Side-chain replacements in a minibinder against a DUF1735 protein

The target is a DUF1735 domain-containing protein from Flavobacteriaceae.

Target sequence: MVKKAFFHYYIFFLLNFLFVGCTKDVDFNQVNDFEVSPIVETSLIFFNASAGEFFIGGNELSIVQDFVVLEVFNNSFIDDNLIKSEFVLETINSINRAYDLQIDFVNNTDQLLHSFTVTAPASPTNTEVTTKHTEVFEGSSLVAFKRTTKLVYTLTMLPGLPIDANTMGKIDLKSKGVFYFNYKEEI

Starting minibinder: MRRRKLELEVKVSYENATITPSKEGGEVIAIVKIYKPNGILVFIFKLTEKRDRGRRTLSLKVYPYKIK

The two are predicted to dock like this:
Amino acid sequence: MVKKAFFHYYIFFLLNFLFVGCTKDVDFNQVNDFEVSPIVETSLIFFNASAGEFFIGGNELSIVQDFVVLEVFNNSFIDDNLIKSEFVLETINSINRAYDLQIDFVNNTDQLLHSFTVTAPASPTNTEVTTKHTEVFEGSSLVAFKRTTKLVYTLTMLPGLPIDANTMGKIDLKSKGVFYFNYKEEI
Amino acid sequence: MRRRKLELEVKVSYENATITPSKEGGEVIAIVKIYKPNGILVFIFKLTEKRDRGRRTLSLKVYPYKIK
Repeated sequence: MVKKAFFHYYIFFLLNFLFVGCTKDVDFNQVNDFEVSPIVETSLIFFNASAGEFFIGGNELSIVQDFVVLEVFNNSFIDDNLIKSEFVLETINSINRAYDLQIDFVNNTDQLLHSFTVTAPASPTNTEVTTKHTEVFEGSSLVAFKRTTKLVYTLTMLPGLPIDANTMGKIDLKSKGVFYFNYKEEI
Repeated sequence: MRRRKLELEVKVSYENATITPSKEGGEVIAIVKIYKPNGILVFIFKLTEKRDRGRRTLSLKVYPYKIK
């Protein structure tokens, strides 16, 4: 629940953004311009599986790969006004096997634009082990992010104690995109 | 393997904004409206998750809004 005191602090912060241009020169259009900097967060990749789902037909399934198509960055408003992005990734693993999760950012011809890998440690006690990672996109990396039309994720089960259909635990993967906009209304 | 029950999750950090979820023809939609402090609508983000034969597409559309 948002408190009124937090609301007042938020308002003051936003108003300071509206006055940024007033310190340079007198331009009544710029002084009266409206400026807003919303931050939009949206879920991107979800994945979960119990340990037994990595045991198929008597064998371990060591690699799982899938993708999500992004129709985000074919918009001139996004291109002009998106100033920063973050890809926030969280894994929660209770399986006694470690996993590598590789995230590839590719264009519509599957050319790699950006990539990173996160390791989810094994859980020998089958308790939940959380791993968090934030990939920040600004400057040249933001350009690569804006050209992305597909996110490919590759989950690789690393060597360790064998698993089977009765192995305990699960792995959860959550991610979100965080889009930092700055929009100035011209009068 | 996995069954995703999670729908498109959207959050906005801006006090004069609204988020309206909906579902249309197998698509999960979130409409985010951004307002000036005086209540005038500035623009709309439309976030859509579409699933077609296991393929997942995420779309973000932005519409500048004219005052009515």

All structures and binding outcomes here are predicted by computation; none has been measured.

The first design combines R4Y and E15M in the binder. R4 lies against target F46, while E15 has no steady partner. The predicted effect is negative. The binder shifts, Y4 only grazes target F46 and N48, and M15 makes no lasting contact. Poorer packing at position 4 may contribute, but the replacements are not tested separately.

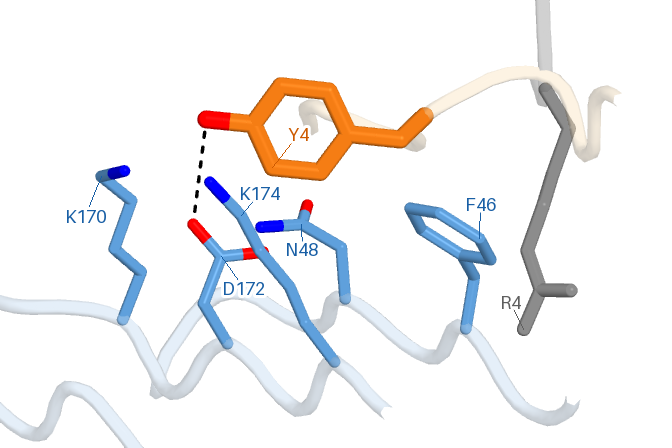
R4Y near target F46 and N48, with the old side chain gray, the new one orange and target residues blue. In every panel, a dashed line is a polar contact in that particular model; a bond that most other predictions lack is treated as absent in the text.

V10P and F45Y alter a valine that brushes target V40, E41 and T42 and a phenylalanine resting on target V40 and F181. This design is predicted to bind more weakly. Y45 keeps both partners, but binder E9 loses its hydrogen bonds to target S43. Proline suits strands poorly and may disturb the pairing beside it, though the added hydroxyl could also cost something.

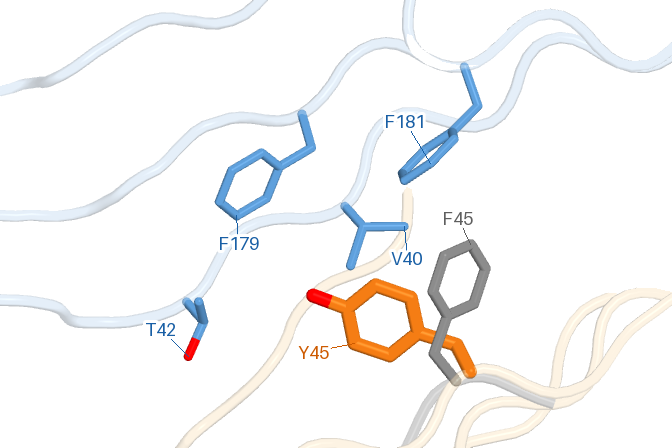
F45Y with target V40, T42, F179 and F181.

Next come Y14L and R56A. Y14 covers target V36 and P38; R56 touches target V68 and hydrogen-bonds to the backbone at L44 and V69. The pair is expected to reduce affinity. L14 no longer reaches V36, and A56 cannot make the bond to L44. Either shortened side chain could be responsible.

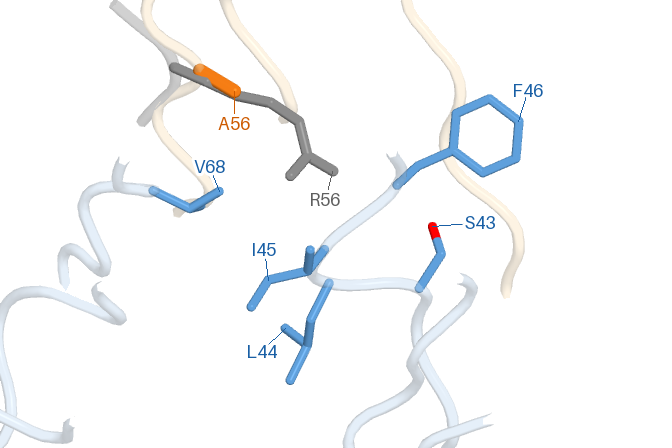
R56A beside target L44, F46 and V68.

S13T changes a loop residue that touches target I39 and pairs with its backbone. The design is predicted to bind more tightly and becomes the parent sequence. Threonine keeps these interactions, and its branched side chain may steady an extended backbone. Elsewhere, binder I34 meets target P38 and binder S59 bonds to target E71, although some packing against target F34 and I78 is lost.

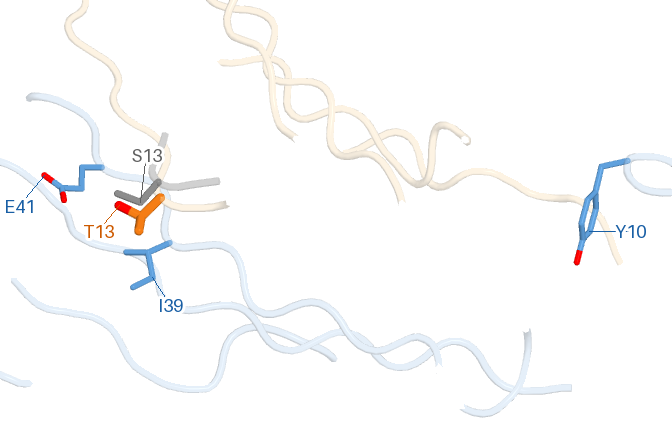
S13T near target I39 and E41.

R55N replaces an arginine that forms a salt bridge with target D66, bonds to the backbone of F67 and lies against F67 and V69. Predicted binding is essentially unchanged, and the parent stays. N55 retains only the packing with F67, suggesting that the arginine's polar contacts add little net benefit.

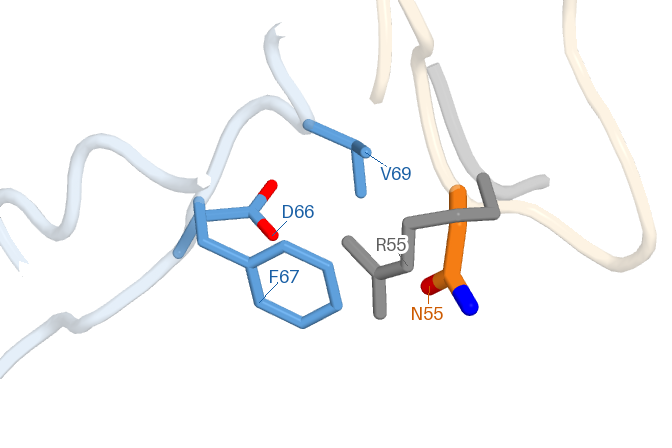
R55N with target D66, F67 and V69.

K5P alters a loop lysine with no steady target contact. By the model, this design is far less likely to bind. P5 skims target F46, while binder F45, L47 and S59 lose contacts with target F77, V40 and E71, respectively, and others form. The local contacts do not explain so large an effect.

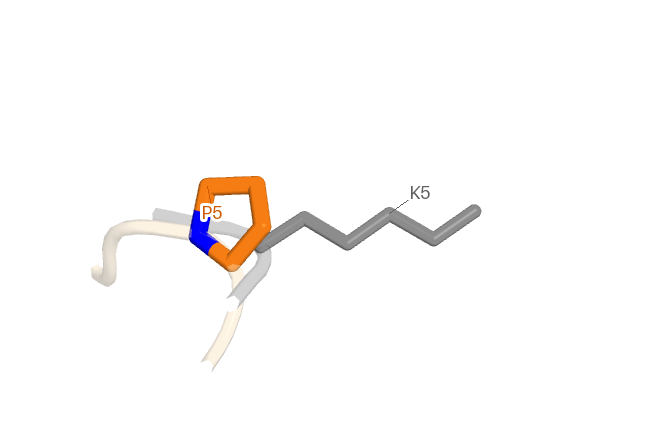
K5P, with no target residue near enough to draw.

T13D returns to the binder residue paired with target I39. The predicted effect is negative. Aspartate preserves the backbone bond and packing, but binder I34 leaves target P38. A negative charge near target E41, or aspartate's low preference for extended structure, may account for the loss.

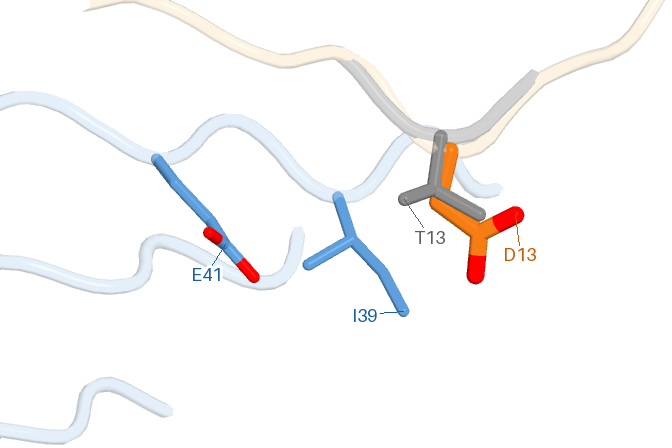
T13D near target I39 and E41.

V42L enlarges a side chain that touches target Y183. The model predicts about the same affinity, so valine is kept. L42 also reaches target V36, and binder R2 gains a salt bridge to target E53. The site appears to accept a larger aliphatic group without rewarding it.

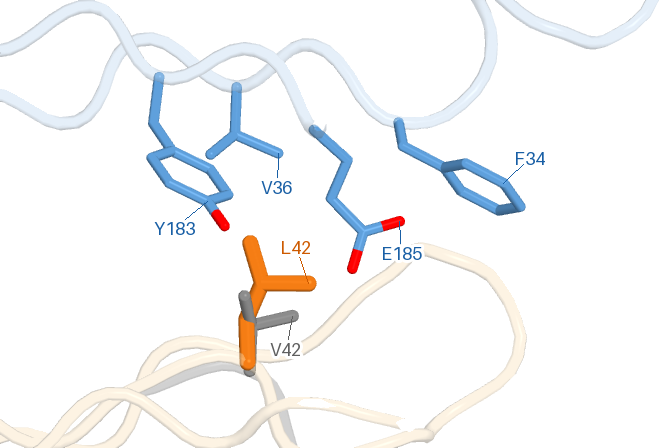
V42L among target F34, V36, Y183 and E185.

K36L and S59T are made together. K36 rests on target F34 and forms a salt bridge with E185; S59 hydrogen-bonds to target E71. The combination is expected to enhance affinity, and both replacements enter the parent sequence. L36 keeps F34 without the salt bridge, while T59 adds packing to its bond with E71. The binder also shifts, bringing its P64 against target F77. Its first strand now pairs E7, E9 and K11 with target S43, E41 and I39, a slide of two residues. Added nonpolar contact may help, but neither replacement can be credited alone.

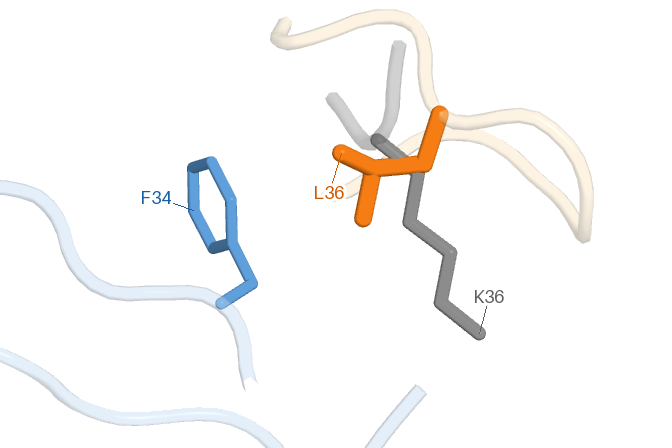
K36L beside target F34.

K11R and L58E act on separate strands. K11 pairs with the backbone of target I39. L58 sits against target L44, V68 and L70 and makes backbone bonds to V69 and E71. The predicted effect is strongly negative, and the model cannot place the binder with confidence. The likelier cause is L58E, which would force a charge into a hydrophobic patch, whereas K11R is conservative.

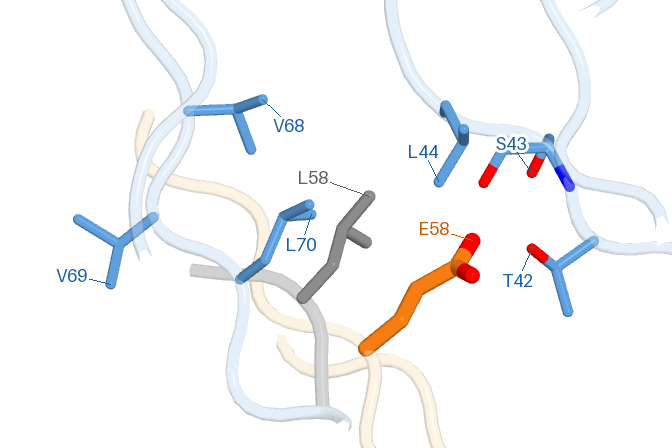
L58E overlaid on the parent's pose, near target L44, V68 and L70.

The following design carries E9Q and N38Y. E9 pairs with the backbone of target E41, bringing like charges close, and N38 touches target I187. The predicted effect is neutral, and neither is retained. Q9 keeps the pairing without the repulsion, while Y38 moves to target F28 and V31. Either both matter little or their effects cancel.

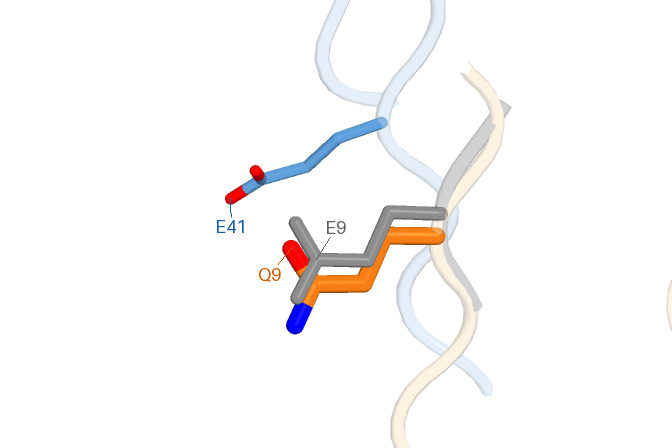
E9Q opposite target E41.

R56W replaces the arginine that bonds to the backbone of target L44 and V69 and now lies along F46 and V68. This design is predicted to bind more weakly. The binder shifts, and W56 keeps only the backbone pairing with V69. Alanine also lacked the bond to L44, so the site probably favors a long, flexible hydrogen-bond donor.

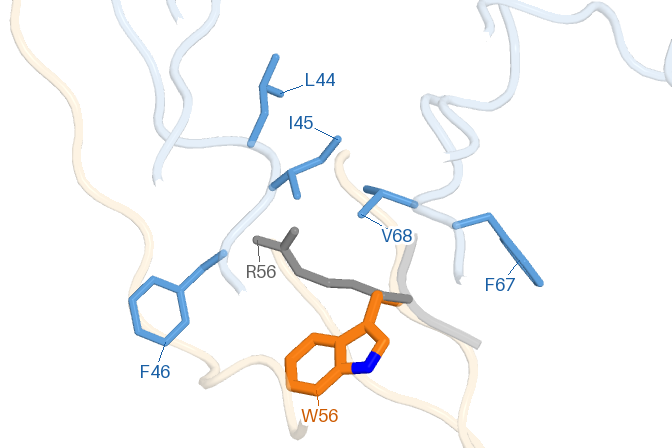
R56W near target L44, F46 and V68.

V10Y puts an aromatic ring in place of a valine nestled against target V40. It is expected to reduce affinity greatly. Y10 makes only glancing contact with target E41 and T42, the binder moves, and its R4 leaves target F46. The ring is probably too large for the space beside the paired strands.

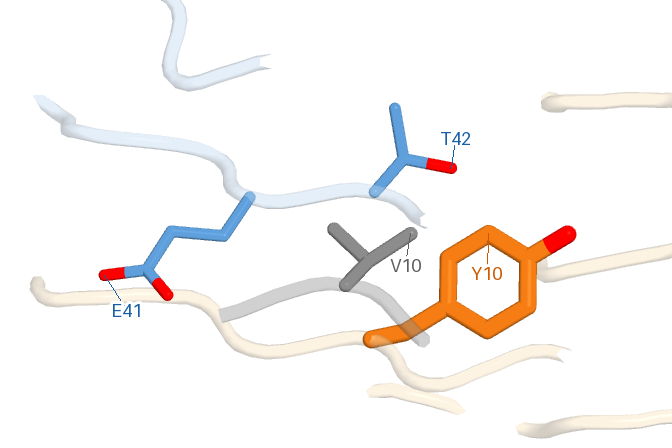
V10Y beside target E41 and T42.

L47F and L60Y enlarge two leucines. L47 touches target T42; L60 contacts target T42, V72, I78 and F179 and pairs with E71. The design is less likely to bind, by the model. F47 merely brushes target L44 and V68. Y60 gains a hydrogen bond to T42 and contact with L44 and L70, but gives up I78 and F179. The rings seem to fit less well, though their separate effects are unknown.

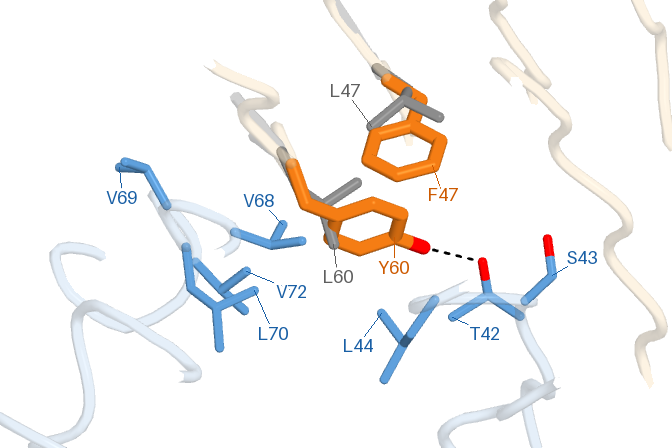
L47F and L60Y near target T42, L44, V68, L70 and V72.

K5P is now paired with G39S. In this parent, K5 lightly touches target S43 and G39 has no steady partner. The design is predicted to bind more tightly, and both replacements are carried forward. Neither changes its contacts, so the interface offers no explanation, though both could stiffen the binder. The contrast with K5P alone may reflect G39S or the intervening changes in sequence and pose.

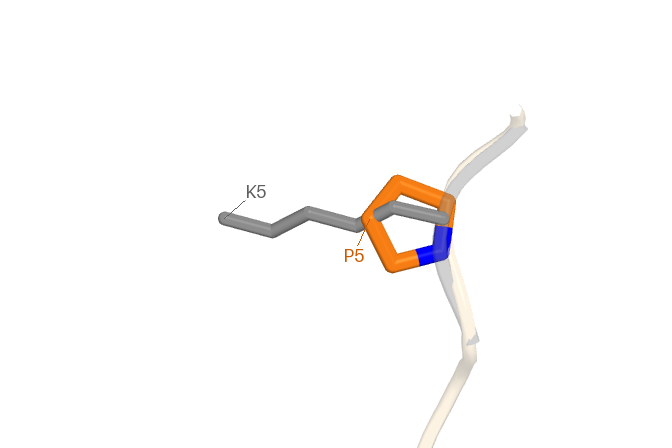
K5P, shown without target residues because none is close enough.

R4K and G26N change the arginine against target F46 and a loop glycine with no steady contact. The predicted effect is negative. K4 still meets F46 and N26 finds no partner, but the first strand slips back, with binder E9 replacing E7 opposite target S43. That slip may underlie the loss; which replacement causes it is unclear.

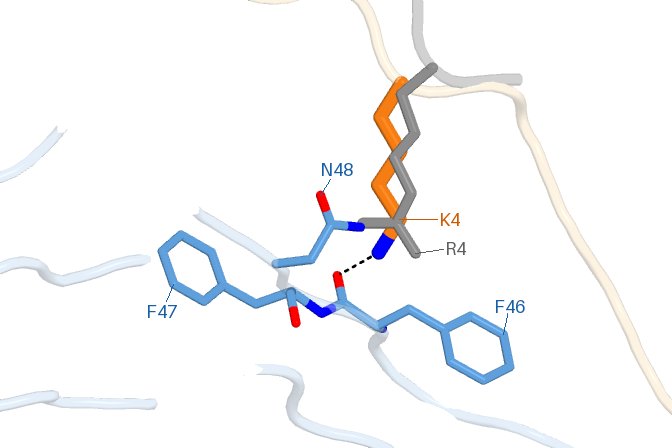
R4K near target F46, F47 and N48.

I34V and L41F alter binder I34, which touches target F34 and V36, and L41, which touches target F34 and Y183. Affinity is expected to stay about level, and the parent stands. Binder V34 loses V36, F41 adds contact with target E185, and binder K66 loses its salt bridge to E185. Gains and losses may offset each other.

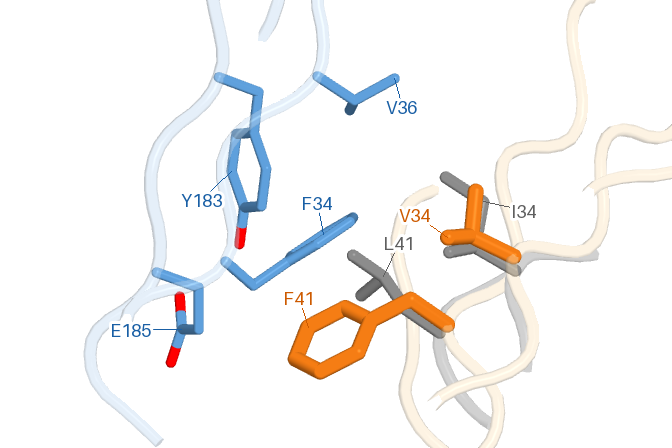
I34V and L41F among target F34, V36, Y183 and E185.

F43I is combined with R55Y. F43 spans target V36, F77 and Y183, while R55 lies on target F67 and V69. This design is predicted to bind much more weakly. Y55 keeps both partners, but I43 scarcely reaches F77, and binder F45, R56 and L60 also lose packing. Since position 55 earlier tolerated asparagine, removal of the F43 ring is the more plausible cause, although it is not isolated.

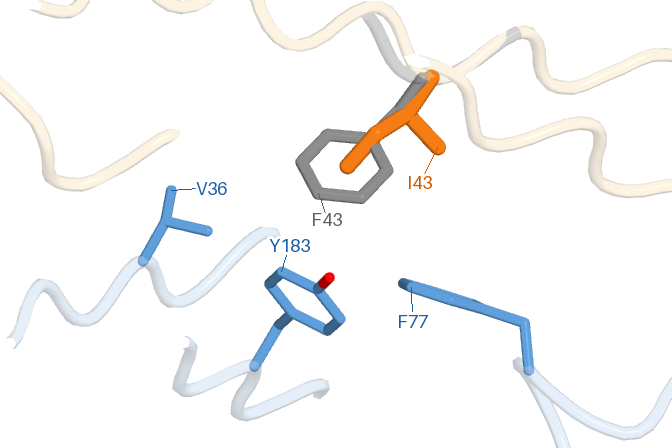
F43I with target V36, F77 and Y183.

The best design carries K5P, S13T, K36L, G39S and S59T. It has a confidently modelled interface and is predicted to bind far more tightly than the start.

Final minibinder: MRRRPLELEVKVTYENATITPSKEGGEVIAIVKIYLPNSILVFIFKLTEKRDRGRRTLTLKVYPYKIK

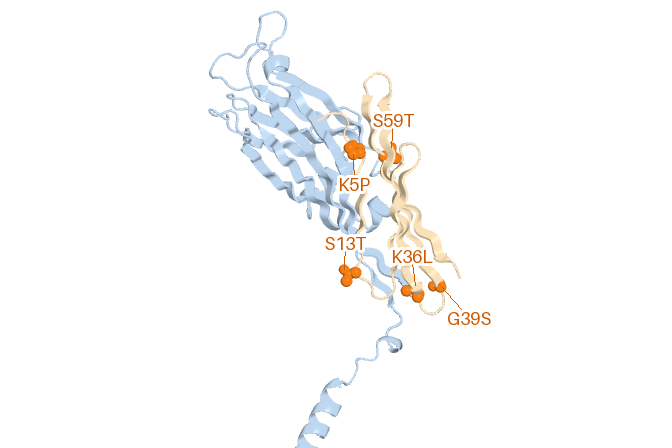
The final complex, with the target pale blue, the binder pale orange and side chains that differ from the start as orange spheres.

The predictions favor a binder that pairs backbones with two target strands, through binder residues 7, 9 and 11 along target I39 to S43, and residues 56, 58 and 60 along target V69 to E71. Hydrophobic side chains of the right size fill the space between: compact V10 against target V40, aromatic F43 against V36, F77 and Y183, F45 against P38, V40 and F181, and leucines at 47, 58 and 60 against T42, L44, V68, L70, I78 and F179. Arginine is favored at binder position 56, where it reaches the backbone of target L44. The best design also has threonine at 13 and, as a jointly tested pair, L36 against target F34 and T59 against target E71.

Binder positions 42 and 55 appear more tolerant, and the salt bridges to target D66 and E185 seem dispensable. The predictions argue against aspartate at 13 and large rings at 10 or 56. Less certainly, because they come from paired replacements, they also disfavor proline at 10, rings at 47 and 60, a charge at 58 and loss of the ring at 43.